Fitting a nanobody to Arabidopsis SKP1-like protein 7

A protein surface that mixes aromatic rings and oily side chains with polar and charged groups sets a binder two tasks: cover the greasy parts, and leave the polar parts with either water or a partner. Such a surface, mostly helical, is the site on our target, SKP1-like protein 7 from Arabidopsis. All structures and binding effects here are computed, not measured.

Target sequence: MSTKKIMLKSSDGKMFEIEEETARQCQTIAHMIEAECTDNVIPVSNVTSEILEMVIEYCNKHHVDAANPCSDEDLKKWDKEFMEKDQYTIFHLMNAAYDLHIKSLLALAYQTVADMVNDNKWAFE

Starting nanobody: QVQLQESGGGLVQAGGSLRLSCAASGNISSYYMMGWYRQAPGKEREFVAAIHNSDDEVYADSVKGRFTISRDNAKNTVYLQMNSLKPEDTAVYYCASDNFLYWGQGTQVTVSS

Predicted structure:
Amino acid sequence: MSTKKIMLKSSDGKMFEIEEETARQCQTIAHMIEAECTDNVIPVSNVTSEILEMVIEYCNKHHVDAANPCSDEDLKKWDKEFMEKDQYTIFHLMNAAYDLHIKSLLALAYQTVADMVNDNKWAFE
Amino acid sequence: QVQLQESGGGLVQAGGSLRLSCAASGNISSYYMMGWYRQAPGKEREFVAAIHNSDDEVYADSVKGRFTISRDNAKNTVYLQMNSLKPEDTAVYYCASDNFLYWGQGTQVTVSS
């Protein structure tokens, strides 16, 4: 079956390879692949390489755990640990999830904001 | 300064419906999202739904298929249509704006069994 890799290009020009099979099993990225099915490079114009690495890490983890559905509790624990980041990083990760139409990561980010508000870790104006 | 005012809460029987409104007093056209959070008695605040300036909608798993978020930009108002309400939906519902800098005072929703 497909072992083809696709390329993502960050706003600062860095190229990232991701396996097509992995990306297709992440339901939020599969849409982008279908839209770009004849193209080997997908530009991610508003996401820096640092943030894009985190997005790819999220997608890789969710691909593996989709193959092992009985690990839902472990996936929720992983998600919580993954989101143990400072406010600035969460803000940029949230914007990236929006730009890439990754609704599961967006929902995770919005809940993380609620958690940070509850812990007094989200600064207001 | 943006002020947010929720309305539409109340007491409703399980299986019933309510529509919440969140009116903003300022110009919020530069915000990319507005959303709803809730806090049940003795629990921490949790995300419910958000709507983006692109009209993309995001929902917590616990409310998918039952709640619908919408926005009227001309009125600076966001709505939350809550259907098939359950006692577990009992909470104070808060409206929040972009970057979570502005929160409303909350509106109580009570779902009786």

Numbering runs sequentially along each chain, without an antibody scheme. Mutations are always in the binder, whose variable loops are CDR1, CDR2 and CDR3. Each variant is made from and compared with the reference, the best design so far.

1. Asp98Val replaces a CDR3 aspartate that has no stable contact with the target. What is the net effect on binding? Prediction: a net gain, and the variant becomes the reference. Valine makes no stable contact either, so contacts do not explain the improvement.

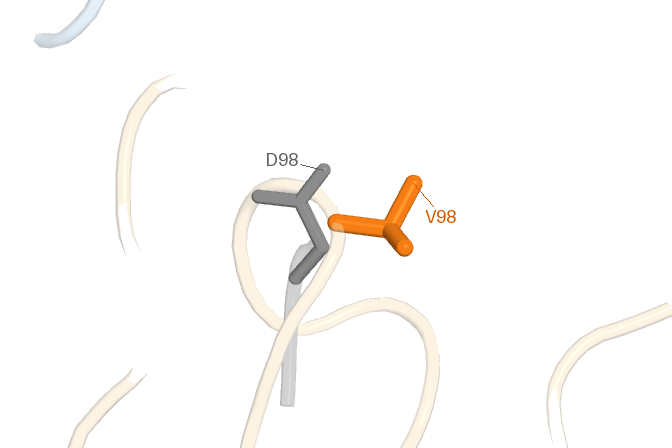
Asp98Val, with the old side chain gray and the new one orange; target residues, blue in close-ups, are too distant to appear here. Throughout, dashed lines are the polar contacts of just the one model drawn; the description keeps to bonds found in a majority of the models.

2. Val58Tyr and Phe100Val alter two hydrophobic residues. Val58 in CDR2 lies against target Ala107 and Tyr110, while Phe100 in CDR3 touches target Met94, Tyr110, Val113 and Trp122. Would one anticipate weaker binding? Prediction: yes, weaker, so the reference stays. The binder cannot be placed on the target with confidence. Crowding at 58 or loss of the ring at 100 could be responsible.

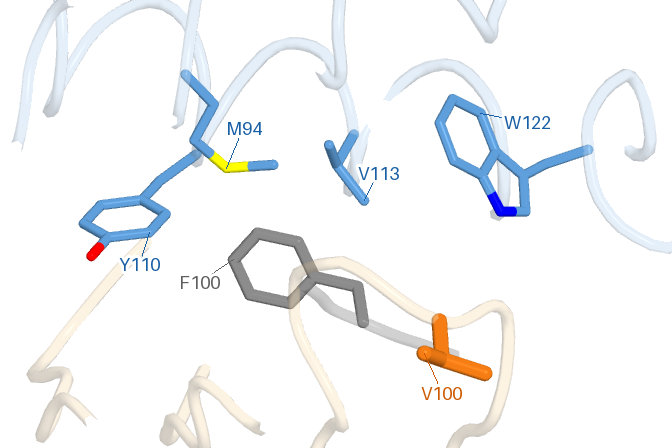
Phe100Val beside target Met94, Tyr110, Val113 and Trp122.

3. Tyr32Pro changes a CDR1 residue touching target Asn95, and Asn99Met a CDR3 residue that meets target Phe91 and hydrogen-bonds to that same Asn95. Does the variant gain or lose affinity? Prediction: it gains, and both mutations carry forward. Pro32 rests on target Tyr98, and Met99 spans target Phe91, Met94 and Asn95. Binder Leu101 replaces Phe100 against target Trp122. Better nonpolar coverage may help, though the two mutations' contributions cannot be separated.

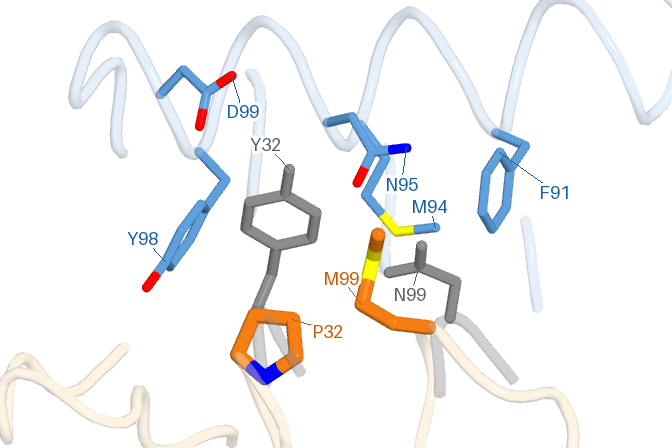
Asn99Met and Tyr32Pro with target Phe91, Met94, Asn95 and Tyr98.

4. Pro32Lys replaces the proline on target Tyr98, and Leu101Pro a CDR3 leucine touching target Trp122 and Glu125. Is binding gained or reduced? Prediction: greatly reduced, and neither mutation is kept. Yet Lys32 still meets target Tyr98 and adds a salt bridge to target Asp99, while Pro101 touches target Trp122 and Phe124. These contacts do not explain the loss; removing one proline and adding another may disturb the loops' preferred shapes.

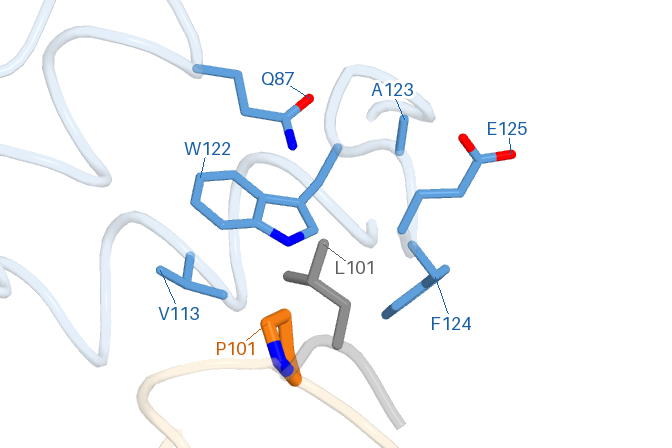
Leu101Pro near target Val113, Trp122, Phe124 and Glu125.

5. Pro32Val alters the same contact with target Tyr98, while Phe100Tyr adds a hydroxyl to a ring that now has no lasting target contact. Is this variant affinity-enhancing, affinity-reducing or neutral? Prediction: strongly affinity-reducing, so the reference stands. No reliable bound arrangement emerges. Losing proline's rigidity is one possible cause, but the tyrosine may also contribute.

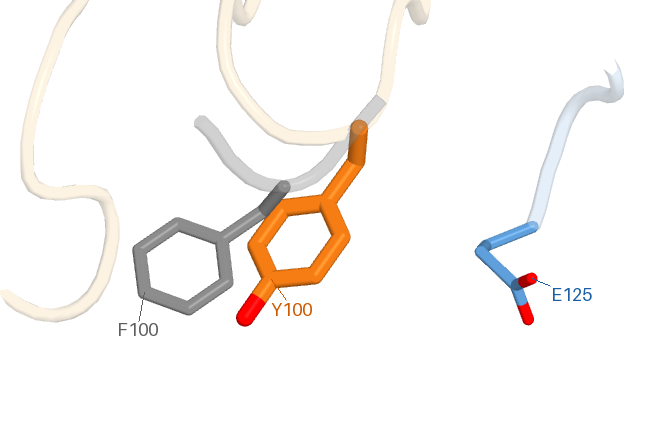
Phe100Tyr with target Glu125.

6. Met33Glu replaces a CDR1 methionine touching target Met94, Tyr98 and Tyr110, and Ser54Asp a CDR2 serine with no regular partner. What is their net effect on binding? Prediction: a net gain, giving a new reference. Glu33 stays against target Tyr110, and Asp54 hydrogen-bonds to target His101. Binder Glu57 gains a backbone hydrogen bond to target Lys103, although binder Tyr37 lets go of target Tyr110. The acids plausibly suit the site's histidine- and lysine-bearing edge.

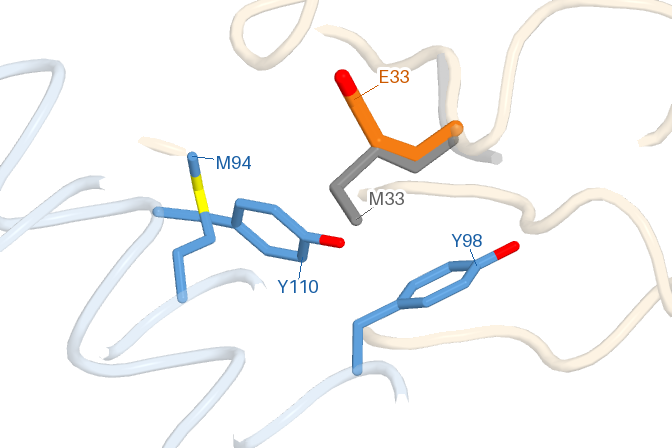
Met33Glu with target Met94, Tyr98 and Tyr110.

7. Ser30Asp and Tyr31Ile change CDR1 residues that do not consistently reach the target. Should we expect weaker binding? Prediction: no, better binding, and both join the reference. Neither new residue engages the target. Binder Val98 gains a backbone hydrogen bond to target Trp122, and binder Trp103 leaves target Phe124. The benefit may be indirect, perhaps through loop shape.

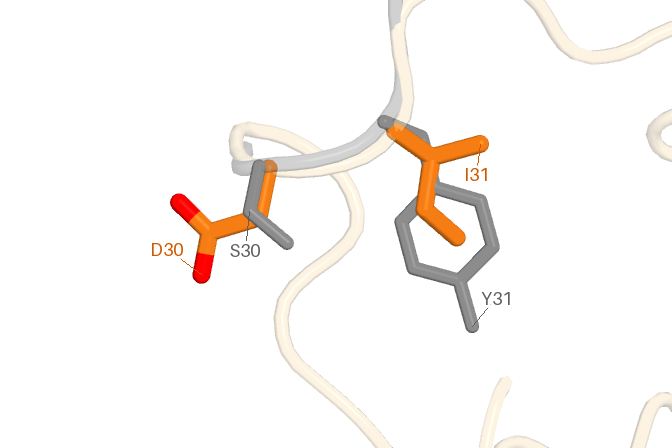
Ser30Asp and Tyr31Ile, with no target residue near enough to draw.

8. Pro32Asn and Met99Glu change two neighbours of target Tyr98. Pro32 touches it and makes a backbone hydrogen bond to it, and Met99 covers both it and target Met94. Is affinity gained or lost? Prediction: much is lost, and the variant is dropped. Asn32 has no stable contact, and Glu99 lies against target Phe91 instead. Polar side chains seem poorly suited to covering this methionine and aromatic ring.

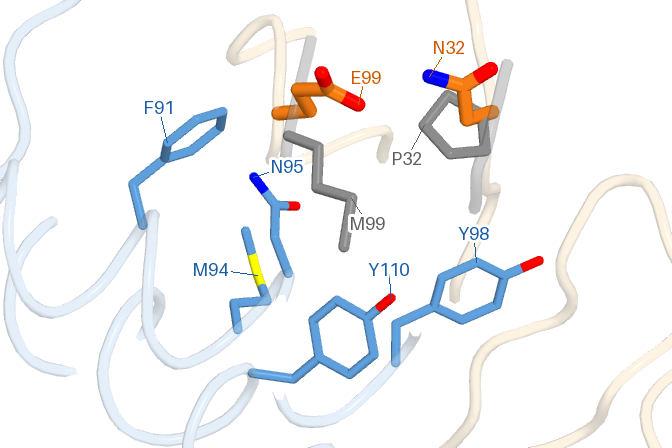
Met99Glu and Pro32Asn with target Phe91, Met94, Asn95 and Tyr98.

9. Ala50Gly removes a CDR2 methyl group that sits against target Tyr110. Does binding rise or fall? Prediction: it falls sharply, so alanine stays. Glycine hardly reaches the ring, and contacts also disappear between binder Pro32 and target Tyr98, and between binder Asp54 and target His101. With only one mutation the attribution is clear, and the methyl probably helps seat the surrounding loops.

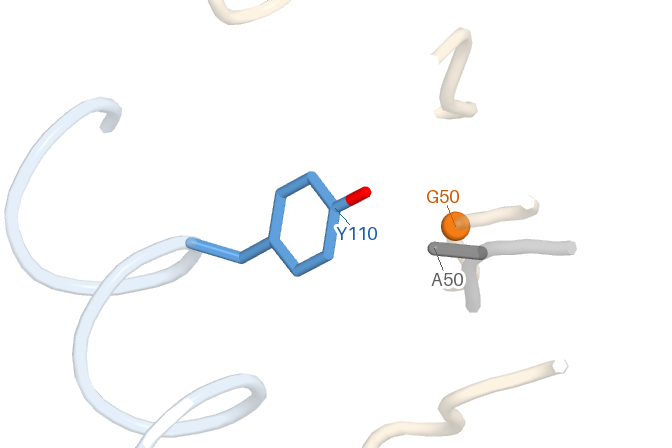
Ala50Gly beside target Tyr110.

10. Glu33Asn and Asp54Met remove the acids that meet target Tyr110 and His101, respectively. Does the pair enhance affinity, reduce it or leave it alone? Prediction: a large reduction, and the acids stay. Asn33 shifts to target Tyr98, Met54 finds no lasting partner, and binder Glu57 loses its bond to target Lys103. This suggests that the polar edge matters, without showing which acid matters more.

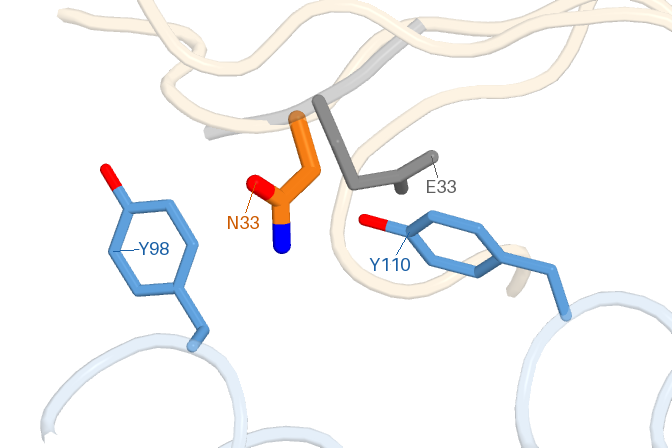
Glu33Asn with target Tyr98 and Tyr110.

11. His52Ala trims a CDR2 histidine that touches target Tyr98 and Leu106 and hydrogen-bonds to target Tyr110. What is the net effect on binding? Prediction: essentially none, and the reference is retained. Ala52 keeps only the contact with target Tyr98, while binder Asp56 picks up target His101. The histidine's hydrogen bond may be worth little, or the new contact may compensate.

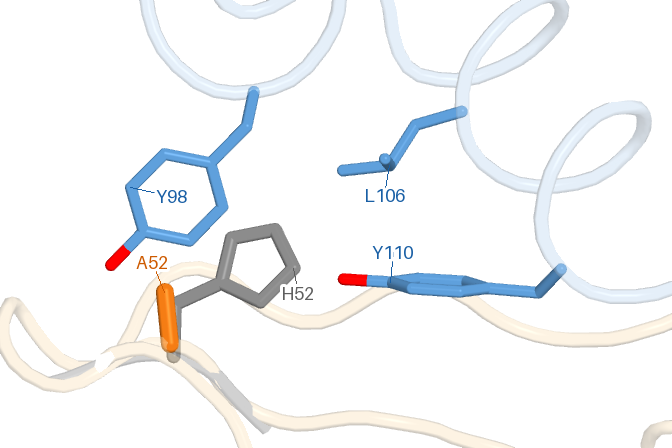
His52Ala with target Tyr98, Leu106 and Tyr110.

12. Pro32Asn and Met99Ser put neutral polar residues where the binder covers target Tyr98 and Met94. Would one anticipate poorer binding? Prediction: yes, far poorer, and neither is adopted. Asn32 is disengaged, Ser99 only grazes target Phe91, and binder Asp54 loses its bond to target His101. Since serine and glutamate both fare badly alongside Asn32, negative charge at 99 is unlikely to be the whole explanation.

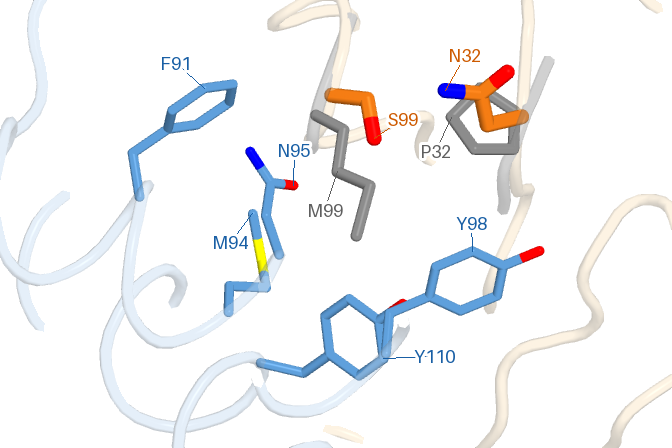
Met99Ser and Pro32Asn with target Phe91, Met94, Asn95 and Tyr98.

13. Glu33Leu replaces the acid against target Tyr110, and Asn53Phe a CDR2 residue hydrogen-bonded to target Tyr98. Does this variant gain or lose affinity? Prediction: it loses heavily and is set aside. Leu33 still touches target Tyr110, and Phe53 reaches target Tyr98, His101, Lys103 and Leu106. However, binder Pro32, Asp54 and Val98 all lose hydrogen bonds. The bulky ring may make its contacts by displacing the rest of the binder.

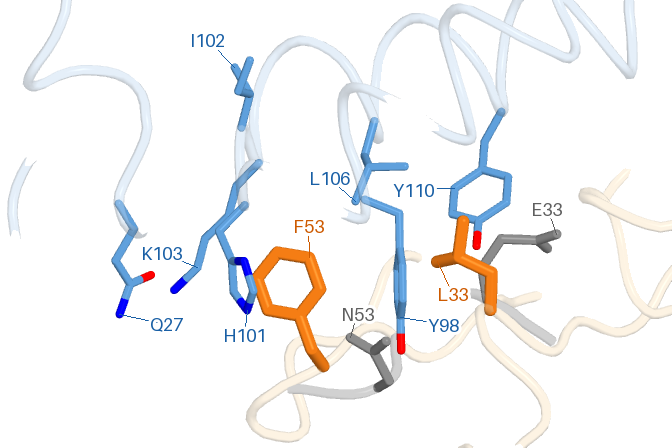
Asn53Phe and Glu33Leu, with the old binder laid onto the new pose, near target Tyr98, His101, Lys103, Leu106 and Tyr110.

14. Asn53Ser shortens that hydrogen-bonding partner of target Tyr98, and Met99Arg replaces the methionine on target Met94 and Tyr98. Is binding gained or reduced? Prediction: reduced, leaving the reference in place. Ser53 preserves the bond. Arg99 touches target Met94 and hydrogen-bonds to target Asn95, but leaves target Tyr98. The new polar bond may not repay the lost cover on the ring.

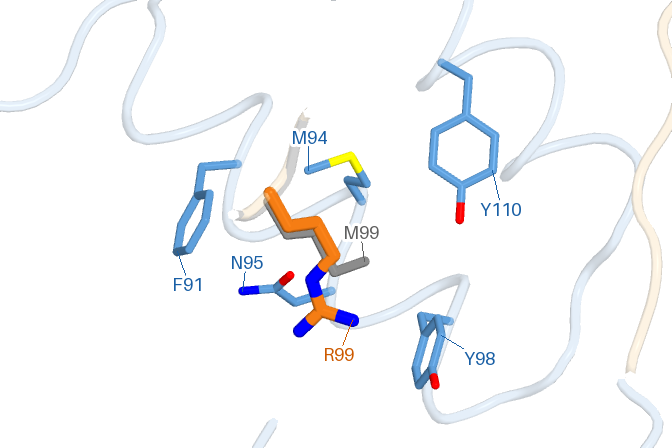
Met99Arg with target Phe91, Met94, Asn95 and Tyr98.

15. Met99Arg, again at target Met94 and Tyr98, is paired with Leu101Gly, which removes a side chain lying against target Trp122 and Phe124. Is the variant affinity-enhancing, affinity-reducing or neutral? Prediction: affinity-reducing, and it is not kept. Arg99 again trades target Tyr98 for Asn95, and Gly101 scarcely meets target Phe124. Both mutations give up contact with aromatic rings, so either could be costly.

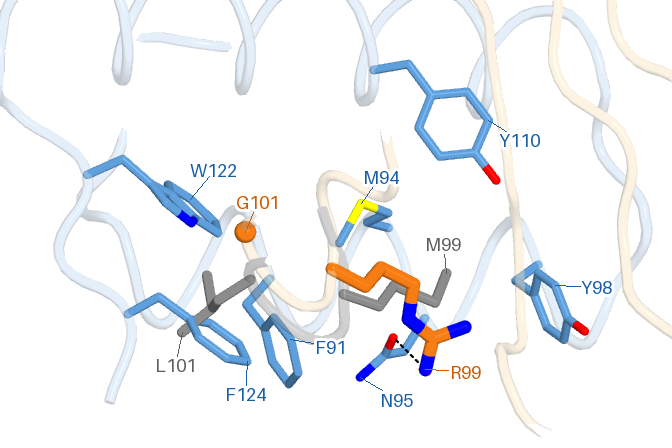
Met99Arg and Leu101Gly with target Met94, Asn95, Tyr98, Trp122 and Phe124.

16. Pro32Asp replaces the proline on target Tyr98, and Ala50Trp enlarges the residue against target Tyr110. What is the net effect on binding? Prediction: a large net loss, so the reference holds. Asp32 makes no stable contact. Trp50 touches and hydrogen-bonds to target Tyr110, but binder Glu44 and Arg45 lose target Asn118. Tryptophan may shift the binder, though the missing proline could also account for the result.

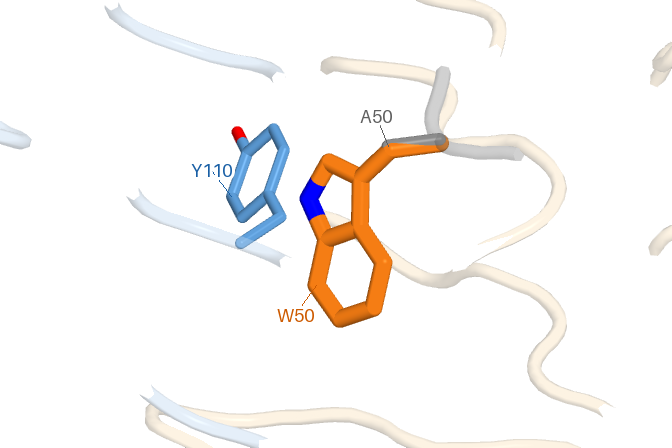
Ala50Trp beside target Tyr110.

The best design overall is variant 7, carrying Ser30Asp, Tyr31Ile, Tyr32Pro, Met33Glu, Ser54Asp, Asp98Val and Asn99Met. It is predicted to bind far better than the starting nanobody, with a confidently modelled interface.

Final sequence: QVQLQESGGGLVQAGGSLRLSCAASGNISDIPEMGWYRQAPGKEREFVAAIHNDDDEVYADSVKGRFTISRDNAKNTVYLQMNSLKPEDTAVYYCASVMFLYWGQGTQVTVSS

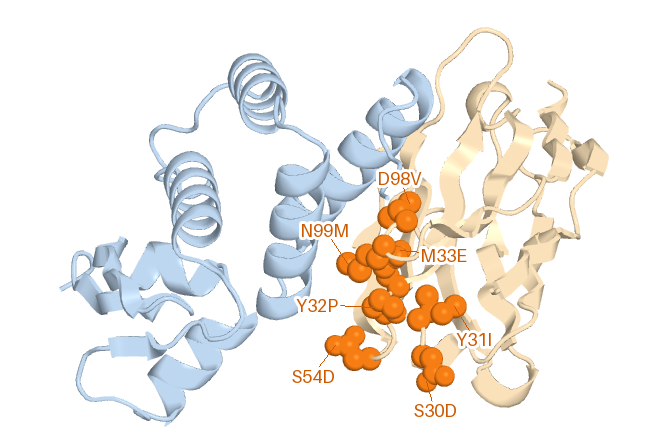
The final complex, with the target pale blue, the binder pale orange and side chains that differ from the start as orange spheres.

What does this target want? The predictions favor a close, largely nonpolar fit around target Met94, Tyr98 and Tyr110. Single mutations support alanine over glycine at binder position 50 and valine over aspartate at 98; in the final model, that valine touches target Met94, Tyr110 and Val113. Paired mutations suggest a rigid proline at 32, a flexible, nonpolar methionine at 99, and leucine at 101 against target Trp122 and Phe124. Binder Tyr37, Phe47 and Trp103 extend the interface from the framework, but are untested.

At the polar edge, the predictions favor binder Glu33 and Asp54 together, with CDR2 bonding to target His101 and Lys103 and a small hydrogen-bonding residue at 53. Binder Asp30 and Ile31 are favored as a pair without touching the target, and position 52 tolerates alanine. The designs to avoid, on these predictions, are those that give up Pro32, put a polar or charged residue at 99, or add bulky rings in CDR2 at the expense of contacts elsewhere.